The target was a TIGR02301 family protein from Devosia, or possibly one domain of it, with this sequence: MDAMARLFKAMIVMLTLGLSASPAMAIDPLYQREMERLAEIMGSLYFLQPLCKAGNTDWRAQMSDLISLDEPDEDRRQRLAGAFNGGYTAYARFHRACTPAAHEALTRLLAEAERTARDIHTRFAE

The starting binder was a nanobody of 114 residues: QVQLQESGGGLVQAGGSLRLSCAASGSLSGFGNMGWYRQAPGKQREFVAISKIGGTDYAGSVKGRFTISRDNAKNTVYLQMNSLEPEDTAVYYCNVQVGLTDYWGQGTQVTVSA

Modelled complex:
């Protein structure tokens, strides 16, 4: 019996038995927006830090670890990864060297990353 | 999306040289770190070299023998492999990293005979 026929039978049974049941809908955790901003910042740092030779933090690895600890569903995982990639490409599009503006951005983003991570921890660790 | 095409593999005697090429195409090909990995039979894929913003990096086993270079205008990365040893025998894969996303080529076989 192929997988398509099994899927149709399961759908029919679900429709007849589940008239009074709503499908479960995943909702975002309260910290999802802050987590997406943090991911974006880490992506920007992944580009800027080696450009400016400003330390050896592996922001890509840190983001992967954070995603693993958060255990998001696929939709949330894609949004977090997309935010990281967006932060990376935003700076990669415009920066070829560590100008004073790039160095200032790096400094501001490091401070914002620390603040955002602390806010997530404080608000949602309980 | 990024598509990768490797070339330059083949059979060579120990002590010989080969040059691998990988051309990247697609909408994000110009934004990536470009590099090379390899996989010998029965082993895990391992890092060889990467060309990234801020410089290059090499696996210790190839440092001094392999040179990575990049032509940004052609979105092409090269691996010059000198002083080849039988232990360098593997399928060599081109890699482009855009943020968290990795793109891989199909691989090119390099075989180094004693």
């Amino acid at each position: 019996m192929d997988a398509m026929a099994r899927l149709f039978k399961a759908m029919i049974v679900m429709l007849t038995l589940g008239l009074s049941a709503s499908p479960a809908m995943a909702i975002d955790p309260l910290y999802q927006r802050e987590m997406e901003r943090l991911a974006e910042i880490m992506g920007s740092l992944y580009f800027l830090q080696p450009l400016c030779k400003a330390g050896n933090t592996d922001w890509r690895a840190q983001m992967s670890d954070l995603i693993s600890l958060d255990e998001p569903d696929e939709d949330r995982r894609q949004r977090l990864a997309g935010a990281f990639n967006g932060g990376y490409t935003a700076y990669a599009r415009f920066h070829r060297a560590c100008t004073p503006a790039a160095h200032e951005a790096l400094t501001r983003l490091l401070a914002e990353a620390e603040r955002t991570a602390r806010d997530i921890h404080t608000r949602f660790a309980e | 999306q990024v598509q990768l095409q490797e070339s330059g593999g083949g059979l060579v005697q120990a002590g010989g040289s080969l040059r691998l090429s990988c051309a990247a195409s697609g909408s994000l090909s110009g934004f990536g770190n470009m590099g090379w990995y390899r996989q010998a039979p029965g082993k895990q894929r391992e890092f060889v070299a990467i060309s990234k913003i801020g410089g290059t990096d090499y696996a210790g086993s190839v440092k001094g023998r392999f040179t990575i270079s990049r032509d940004n205008a052609k979105n092409t990365v090269y691996l010059q492999m000198n002083s080849l040893e039988p232990e360098d025998t593997a399928v060599y894969y081109c890699n482009v990293q855009v943020g968290l996303t990795d793109y891989w080529g199909q691989g090119t076989q390099v075989t180094v005979s004693a």

Residues are numbered sequentially along each chain, not by an antibody scheme. All structures and binding effects described here were computed, and none has been tested by experiment.

The nanobody sat on a largely helical surface. In CDR1, Phe31 lay against the target's Ala92 and Arg93 and made a backbone hydrogen bond to Tyr88. In CDR2, Ile53 covered the target's Phe47, Pro50 and Leu51. In CDR3, Leu100 nestled among the target's Arg60, Met63, Ala81 and Phe84, while Gly99 and Asp102 held Arg60 by a backbone hydrogen bond and a salt bridge.

The first variant put glutamate in place of both Ser29 and Ile53, and lysine in place of Gln97. Ser29 had no lasting contact, Ile53 covered its hydrophobic patch, and Gln97 grazed the target's Tyr46, Arg60 and Tyr88. Predicted affinity fell sharply, and no reliable pose emerged. Putting a charge on the nonpolar patch may have contributed.

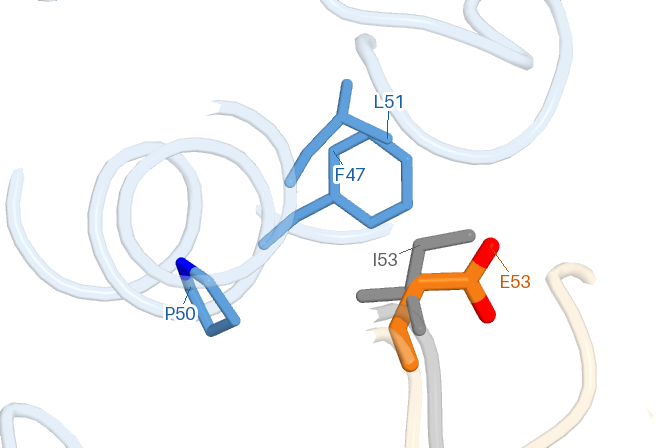
Glutamate in place of Ile53 near the target's Phe47, Pro50 and Leu51, with the old side chain gray, the new one orange and target residues blue. Each close-up shows one of several predicted models, with close polar atoms joined by dashes; the discussion ignores those that don't recur across predictions.

Glutamate in place of Ile53 was next combined with tyrosine in place of Gly54, which brushed the target's Pro50, and threonine in place of Gly55, which had no partner. This variant was predicted to bind worse. The pose shifted: Glu53 kept only the target's Phe47, Tyr54 reached Phe47, Leu51 and Arg96, and Thr55 stayed free. The binder's Phe31 lost its packing against Ala92 and Arg93, which may have outweighed the new contacts.

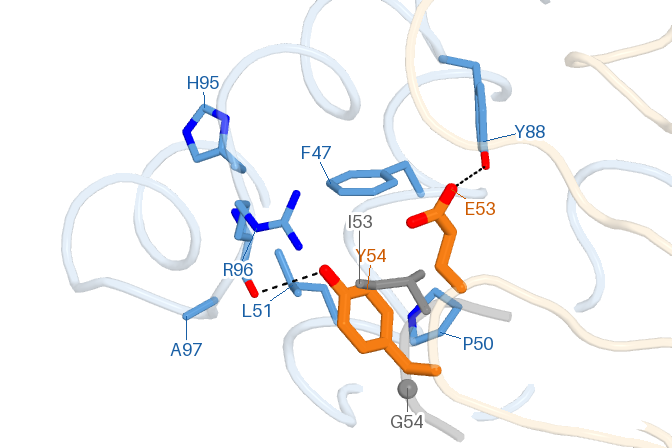
Tyrosine in place of Gly54 and glutamate in place of Ile53, with target residues including Phe47, Leu51 and Arg96.

Another variant had arginine in place of Lys52, glutamate in place of both Ile53 and Thr101, and alanine in place of Val98. Lys52 had no steady contact, Ile53 covered the Phe47 patch, Val98 leaned on the target's Tyr88, and Thr101 hydrogen-bonded to Asn85. Predicted affinity rose greatly, and all four substitutions were carried forward.

The nanobody settled differently. Arg52 skimmed the target's Tyr46, Pro50 and Tyr88, Glu53 met Ala92, and Ala98 was free. Glu101 formed a salt bridge with the target's Arg77 and a backbone hydrogen bond to Arg60. The unchanged Phe31 moved in among the target's Tyr46, Phe84, Asn85 and Tyr88. That aromatic setting suits a phenyl ring and may explain the gain, though no single substitution could be credited.

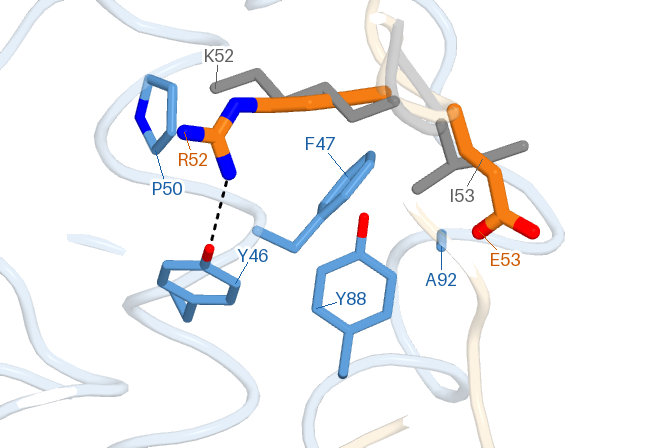
Glutamate in place of Ile53 and arginine in place of Lys52 near the target's Tyr46, Pro50 and Ala92, with the old binder laid onto the new pose.

This design then received aspartate in place of Gly30, valine in place of Phe31, serine in place of Arg52 and phenylalanine in place of Leu100. Gly30 grazed the target's Asn85, Phe31 filled the aromatic site, Arg52 made light contacts, and Leu100 sat against Met63, Ala81 and Phe84. The set was predicted to weaken binding severely and gave no dependable pose. It probably disturbed both hydrophobic anchors, shrinking one and enlarging the other.

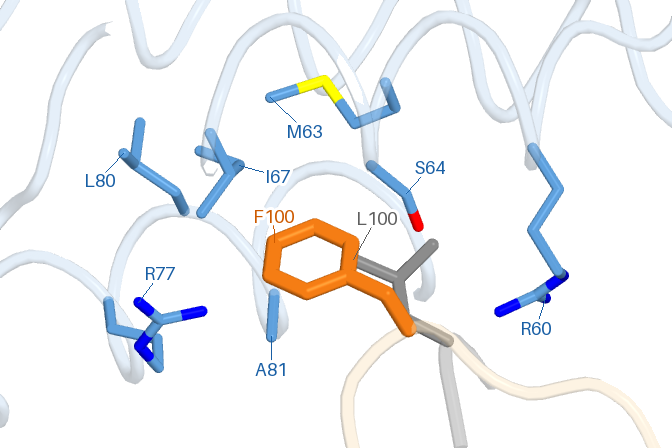
Phenylalanine in place of Leu100, with target residues including Arg60, Met63 and Ala81.

Arginine in place of Gly30, beside the target's Asn85, came with proline in place of Gln97 and glutamate in place of Asp102. Gln97 now hydrogen-bonded to the target's Tyr46 and lay against Arg60, the salt-bridge partner of Asp102. The variant was predicted to bind far worse, with its placement uncertain. Proline may have distorted CDR3, and the longer acid may have fitted Arg60 less well.

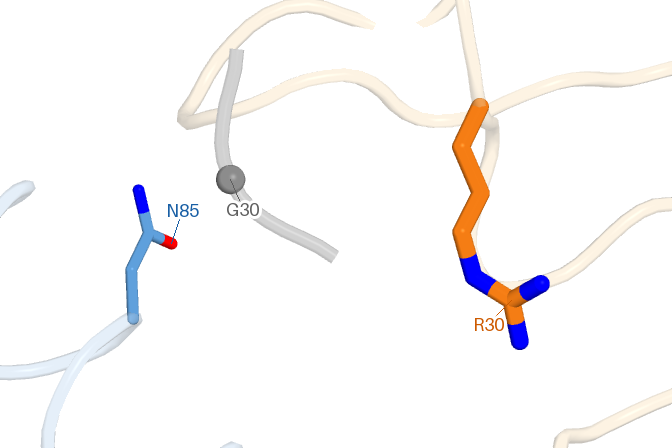
Arginine in place of Gly30 near the target's Asn85, with the variant laid onto the earlier design's pose.

Next came histidine in place of Gly30, leucine in place of Arg52, phenylalanine in place of Glu53 and methionine in place of Leu100. The first two positions touched the target lightly, Glu53 rested on its Ala92, and Leu100 occupied the Met63 pocket. Predicted affinity dropped steeply, and no convincing complex formed. Flexible methionine might fill the pocket less snugly, but the lost polarity in CDR2 could matter as much.

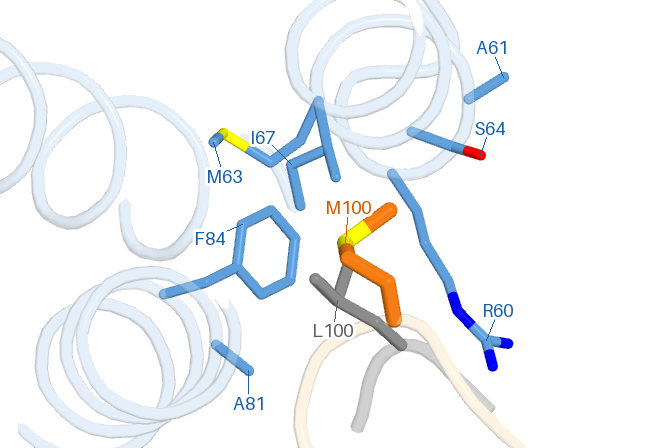
Methionine in place of Leu100, with target residues including Met63, Ala81 and Phe84.

A further variant put isoleucine in place of Phe31, glutamate in place of Gln97 and leucine in place of Gly99. These positions supplied the ring in the aromatic site and hydrogen bonds to the target's Tyr46 and Arg60, respectively. The combination was predicted to diminish binding greatly and left the pose unresolved. Isoleucine lacks a flat ring, and leucine may have crowded the backbone's approach to Arg60.

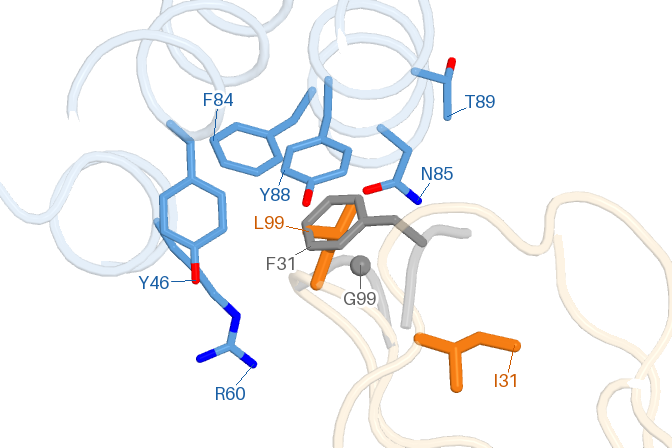
Leucine in place of Gly99 and isoleucine in place of Phe31, with target residues including Tyr46, Arg60 and Tyr88.

Glutamate in place of Gly30 was tried with threonine in place of Asp57 and proline in place of Leu100. Gly30 brushed the target's Asn85, Asp57 had no partner, and Leu100 both filled its pocket and bonded to Arg60 through its backbone. The variant was predicted to bind much worse and had no trustworthy pose. Proline's short reach and constrained backbone could have compromised both of the leucine's roles.

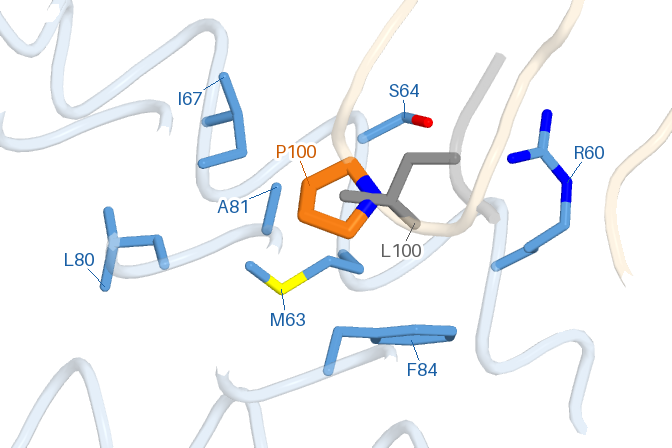
Proline in place of Leu100, with target residues including Arg60, Met63 and Phe84.

Tyrosine in place of Gly54 and threonine in place of Gly55 returned, now with lysine in place of Gln97. Gly54 skirted the target's Phe47, Leu51 and Arg96, Gly55 was free, and Gln97 contacted Tyr46 and Arg60. These substitutions were predicted to strengthen binding, and all three were kept.

Tyr54 lay against the target's Phe47, Ala92 and Arg96 and hydrogen-bonded to the backbone of Ala92, while Thr55 reached Leu51. Lys97 lost the Tyr46 bond and stayed against Arg60, close to a like charge. The added CDR2 packing was therefore the likelier source of the gain. All three substitutions had appeared in unfavorable variants of the starting design, so their value probably depended on the pose and accompanying residues.

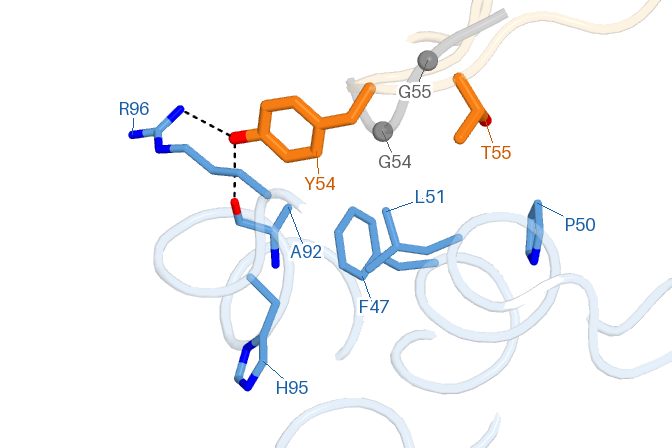
Tyrosine in place of Gly54 and threonine in place of Gly55, with target residues including Phe47, Leu51, Ala92 and Arg96.

The best design so far then took threonine in place of Asn33, isoleucine in place of Arg52 and proline in place of Ala98. Asn33 hydrogen-bonded to the target's Tyr46, Arg52 rested on Pro50, and Ala98 grazed Arg60. Predicted affinity fell a long way, with no credible pose. The shorter, branched side chains may have missed their partners, or proline may have bent CDR3.

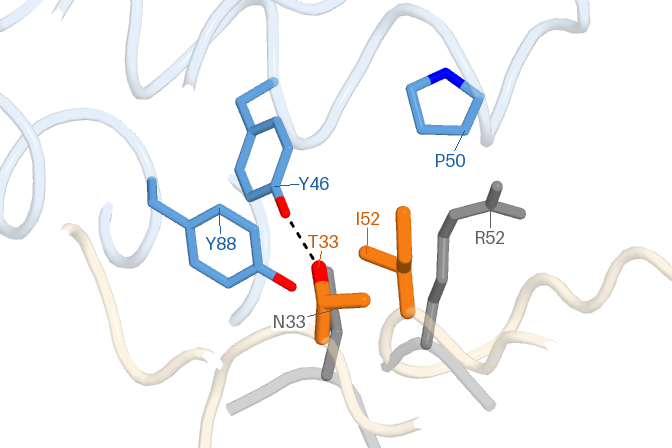
Isoleucine in place of Arg52 and threonine in place of Asn33 near the target's Tyr46, Pro50 and Tyr88.

Glutamate in place of Ser29 and valine in place of Gly32, both positions without steady contacts, accompanied tryptophan in place of Tyr54, which touched the target's Phe47, Ala92 and Arg96. The variant was predicted to bind better and became the best design so far. Trp54 retained Phe47, Arg96 and the hydrogen bond to the Ala92 backbone, though not the packing on Ala92. Glu29 and Val32 remained free. The contacts did not explain the gain; a broader ring or a stiffer CDR1 might have helped.

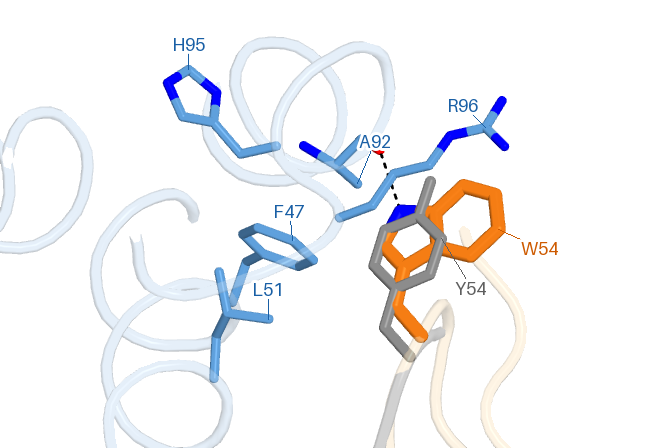
Tryptophan in place of Tyr54, with target residues including Phe47, Ala92 and Arg96.

The following variant had lysine in place of Arg52, glycine in place of Trp54 and valine in place of Ala98. Arg52 lay on the target's Pro50, Trp54 against Phe47 and Arg96, and Ala98 just reached Arg60. These reversions were predicted to weaken binding markedly. Lys52 only skimmed the target's Pro50 and Tyr88, Gly54 only brushed Arg96, and Val98 found no partner. Losing the ring and its hydrogen bond was probably a major cost.

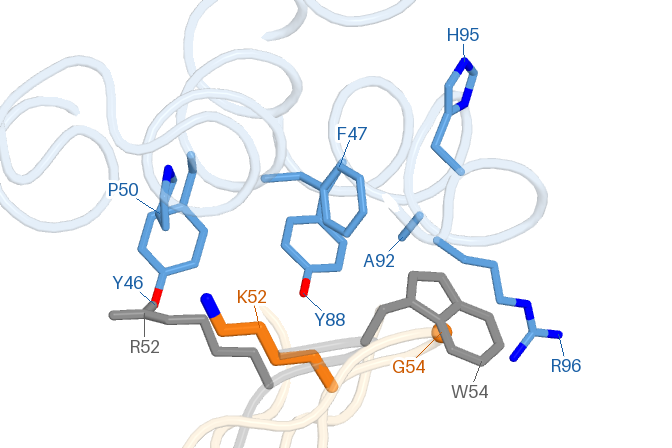
Glycine in place of Trp54 and lysine in place of Arg52, with target residues including Phe47, Pro50 and Arg96.

Tyrosine in place of Gly30 was combined with asparagine in place of Phe31, glycine in place of Leu100 and aspartate in place of Glu101. Gly30 bordered the target's Asn85, Phe31 and Leu100 filled their hydrophobic sites, and the Glu101 backbone bonded to Arg60. Predicted affinity plunged, and the binder could not be placed reliably. Stripping both anchors of their nonpolar bulk was the likely cause.

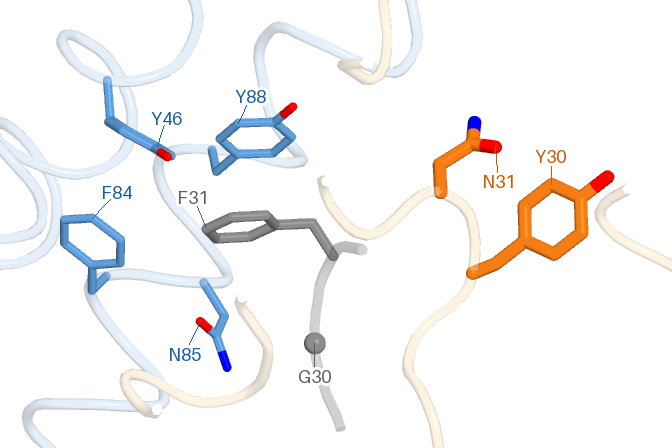
Tyrosine in place of Gly30 and asparagine in place of Phe31 near the target's Tyr46, Phe84, Asn85 and Tyr88, with the variant laid onto the earlier design's pose.

Glycine in place of Trp54 also appeared with glutamine in place of Lys97, isoleucine in place of Leu100 and leucine in place of Glu101. Trp54 touched the target's Phe47 and Arg96, the other three all contacted Arg60, and Leu100 also filled its pocket. This variant was predicted to bind far worse. Gln97 regained the bond to the target's Tyr46, Ile100 traded Ala81 for Ser64, and Leu101 kept the backbone bond to Arg60. However, Gly54 touched nothing steadily, and the binder's Glu53 and Thr55 lost Ala92 and Leu51, suggesting that CDR2 had loosened.

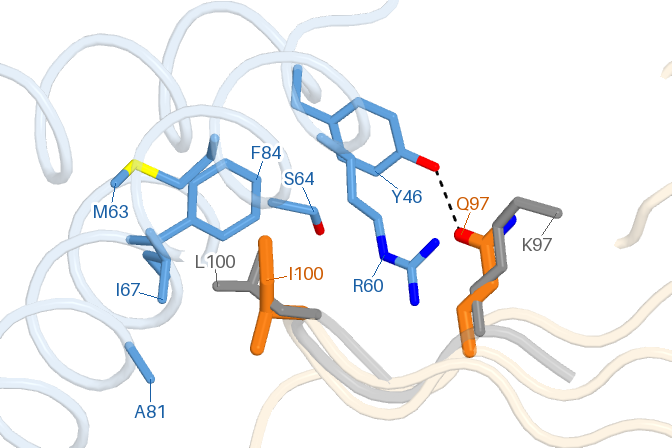
Isoleucine in place of Leu100 and glutamine in place of Lys97, with target residues including Tyr46, Arg60, Met63 and Phe84.

Another set placed leucine in place of Asn33, alanine in place of Glu53, methionine in place of Thr55 and histidine in place of Leu100. Asn33 now hydrogen-bonded to the target's Tyr88, Glu53 touched Phe47 and Ala92, Thr55 met Leu51, and Leu100 sat by Met63. The set was predicted to diminish binding severely, leaving no settled pose. Leucine could not supply the side-chain hydrogen bond, and polar histidine probably suited the pocket poorly.

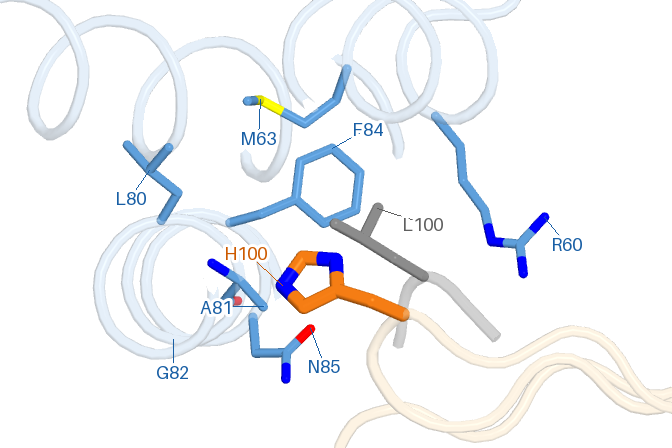
Histidine in place of Leu100 near the target's Met63, Ala81 and Phe84, with the variant laid onto the earlier design's pose.

Valine in place of Asn33 came with aspartate in place of Trp54 and tyrosine in place of Lys97. The old residues contacted the target's Tyr88, its Phe47 and Arg96, and its Arg60, respectively. Predicted affinity fell heavily, and the pose was uncertain. Aspartate might pair with Arg96, but it could hardly replace a ring against Phe47, and valine offered Tyr88 no polar group.

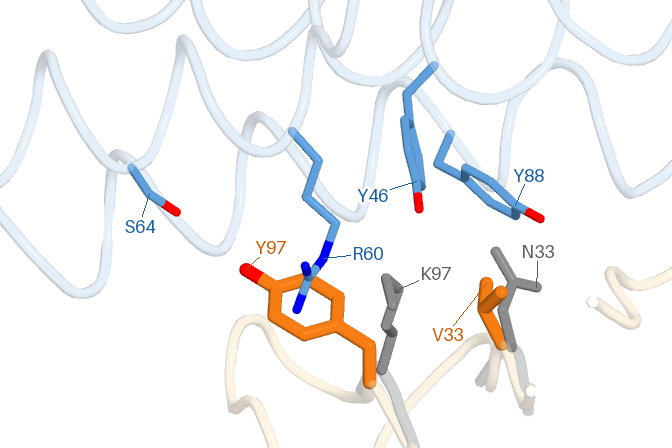
Tyrosine in place of Lys97 and valine in place of Asn33 near the target's Tyr46, Arg60 and Tyr88, with the variant laid onto the earlier design's pose.

Leucine in place of both Glu53 and Thr55 was paired with tyrosine in place of Leu100. The CDR2 residues touched the target's Phe47, Ala92 and Leu51, and Leu100 lay against Met63, Ala81 and Phe84. The variant was predicted to bind much worse and found no reliable pose. Tyrosine may have been too large for a pocket that seemed to select for shape as well as hydrophobicity.

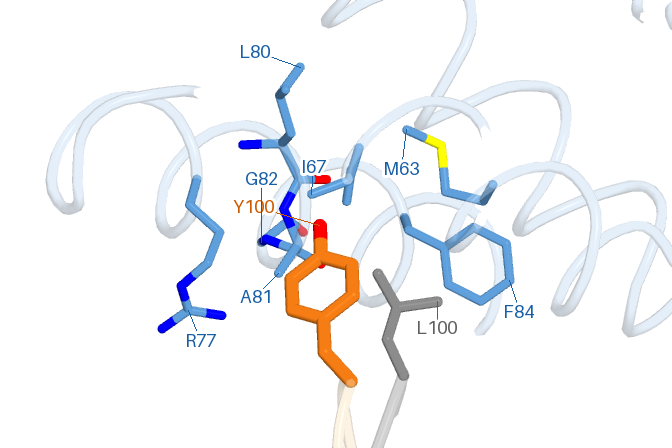
Tyrosine in place of Leu100 near the target's Met63, Ala81 and Phe84, with the variant laid onto the earlier design's pose.

The best design overall was the variant that introduced Trp54, Glu29 and Val32. It also carried Arg52, Glu53, Thr55, Lys97, Ala98 and Glu101, had a confidently modeled interface, and was predicted to bind far better than the start. Its sequence was: QVQLQESGGGLVQAGGSLRLSCAASGSLEGFVNMGWYRQAPGKQREFVAISREWTTDYAGSVKGRFTISRDNAKNTVYLQMNSLEPEDTAVYYCNVKAGLEDYWGQGTQVTVSA

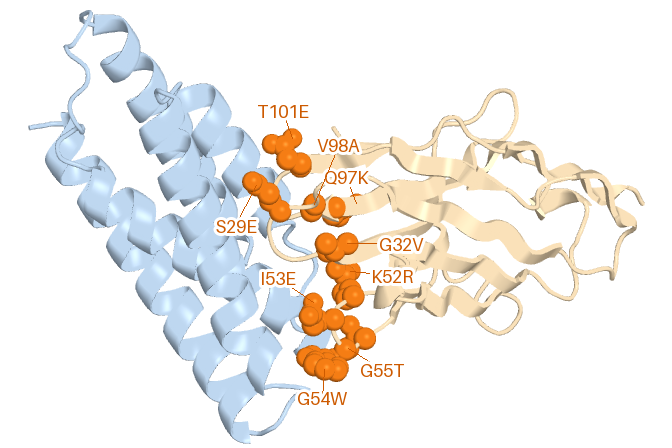
The whole final complex, with the target pale blue, the binder pale orange and side chains that differ from the start as orange spheres.

The predictions favored three anchors on the binder. Phe31 supplied a ring among the target's Tyr46, Phe84, Asn85 and Tyr88, and Leu100 a medium-sized aliphatic chain against Met63, Ala81 and Phe84. Position 54 favored tryptophan or tyrosine, able to cover the target's Phe47 and Arg96 while hydrogen-bonding to the Ala92 backbone. Around these, the binder's Asn33 offered the target's Tyr88 a polar partner, and Arg52, Glu53 and Thr55 covered Pro50, Phe47 and Leu51. The target's Arg60 was held by the backbone of the binder's residues 99 to 101 and by the acid of Asp102.

The predictions argued against replacing Phe31, Leu100, Asn33 or Gly30, removing the ring at position 54, shortening Arg52, or putting proline in CDR3. Every variant changed several residues, so these cautions rested on recurring patterns and not on isolated effects.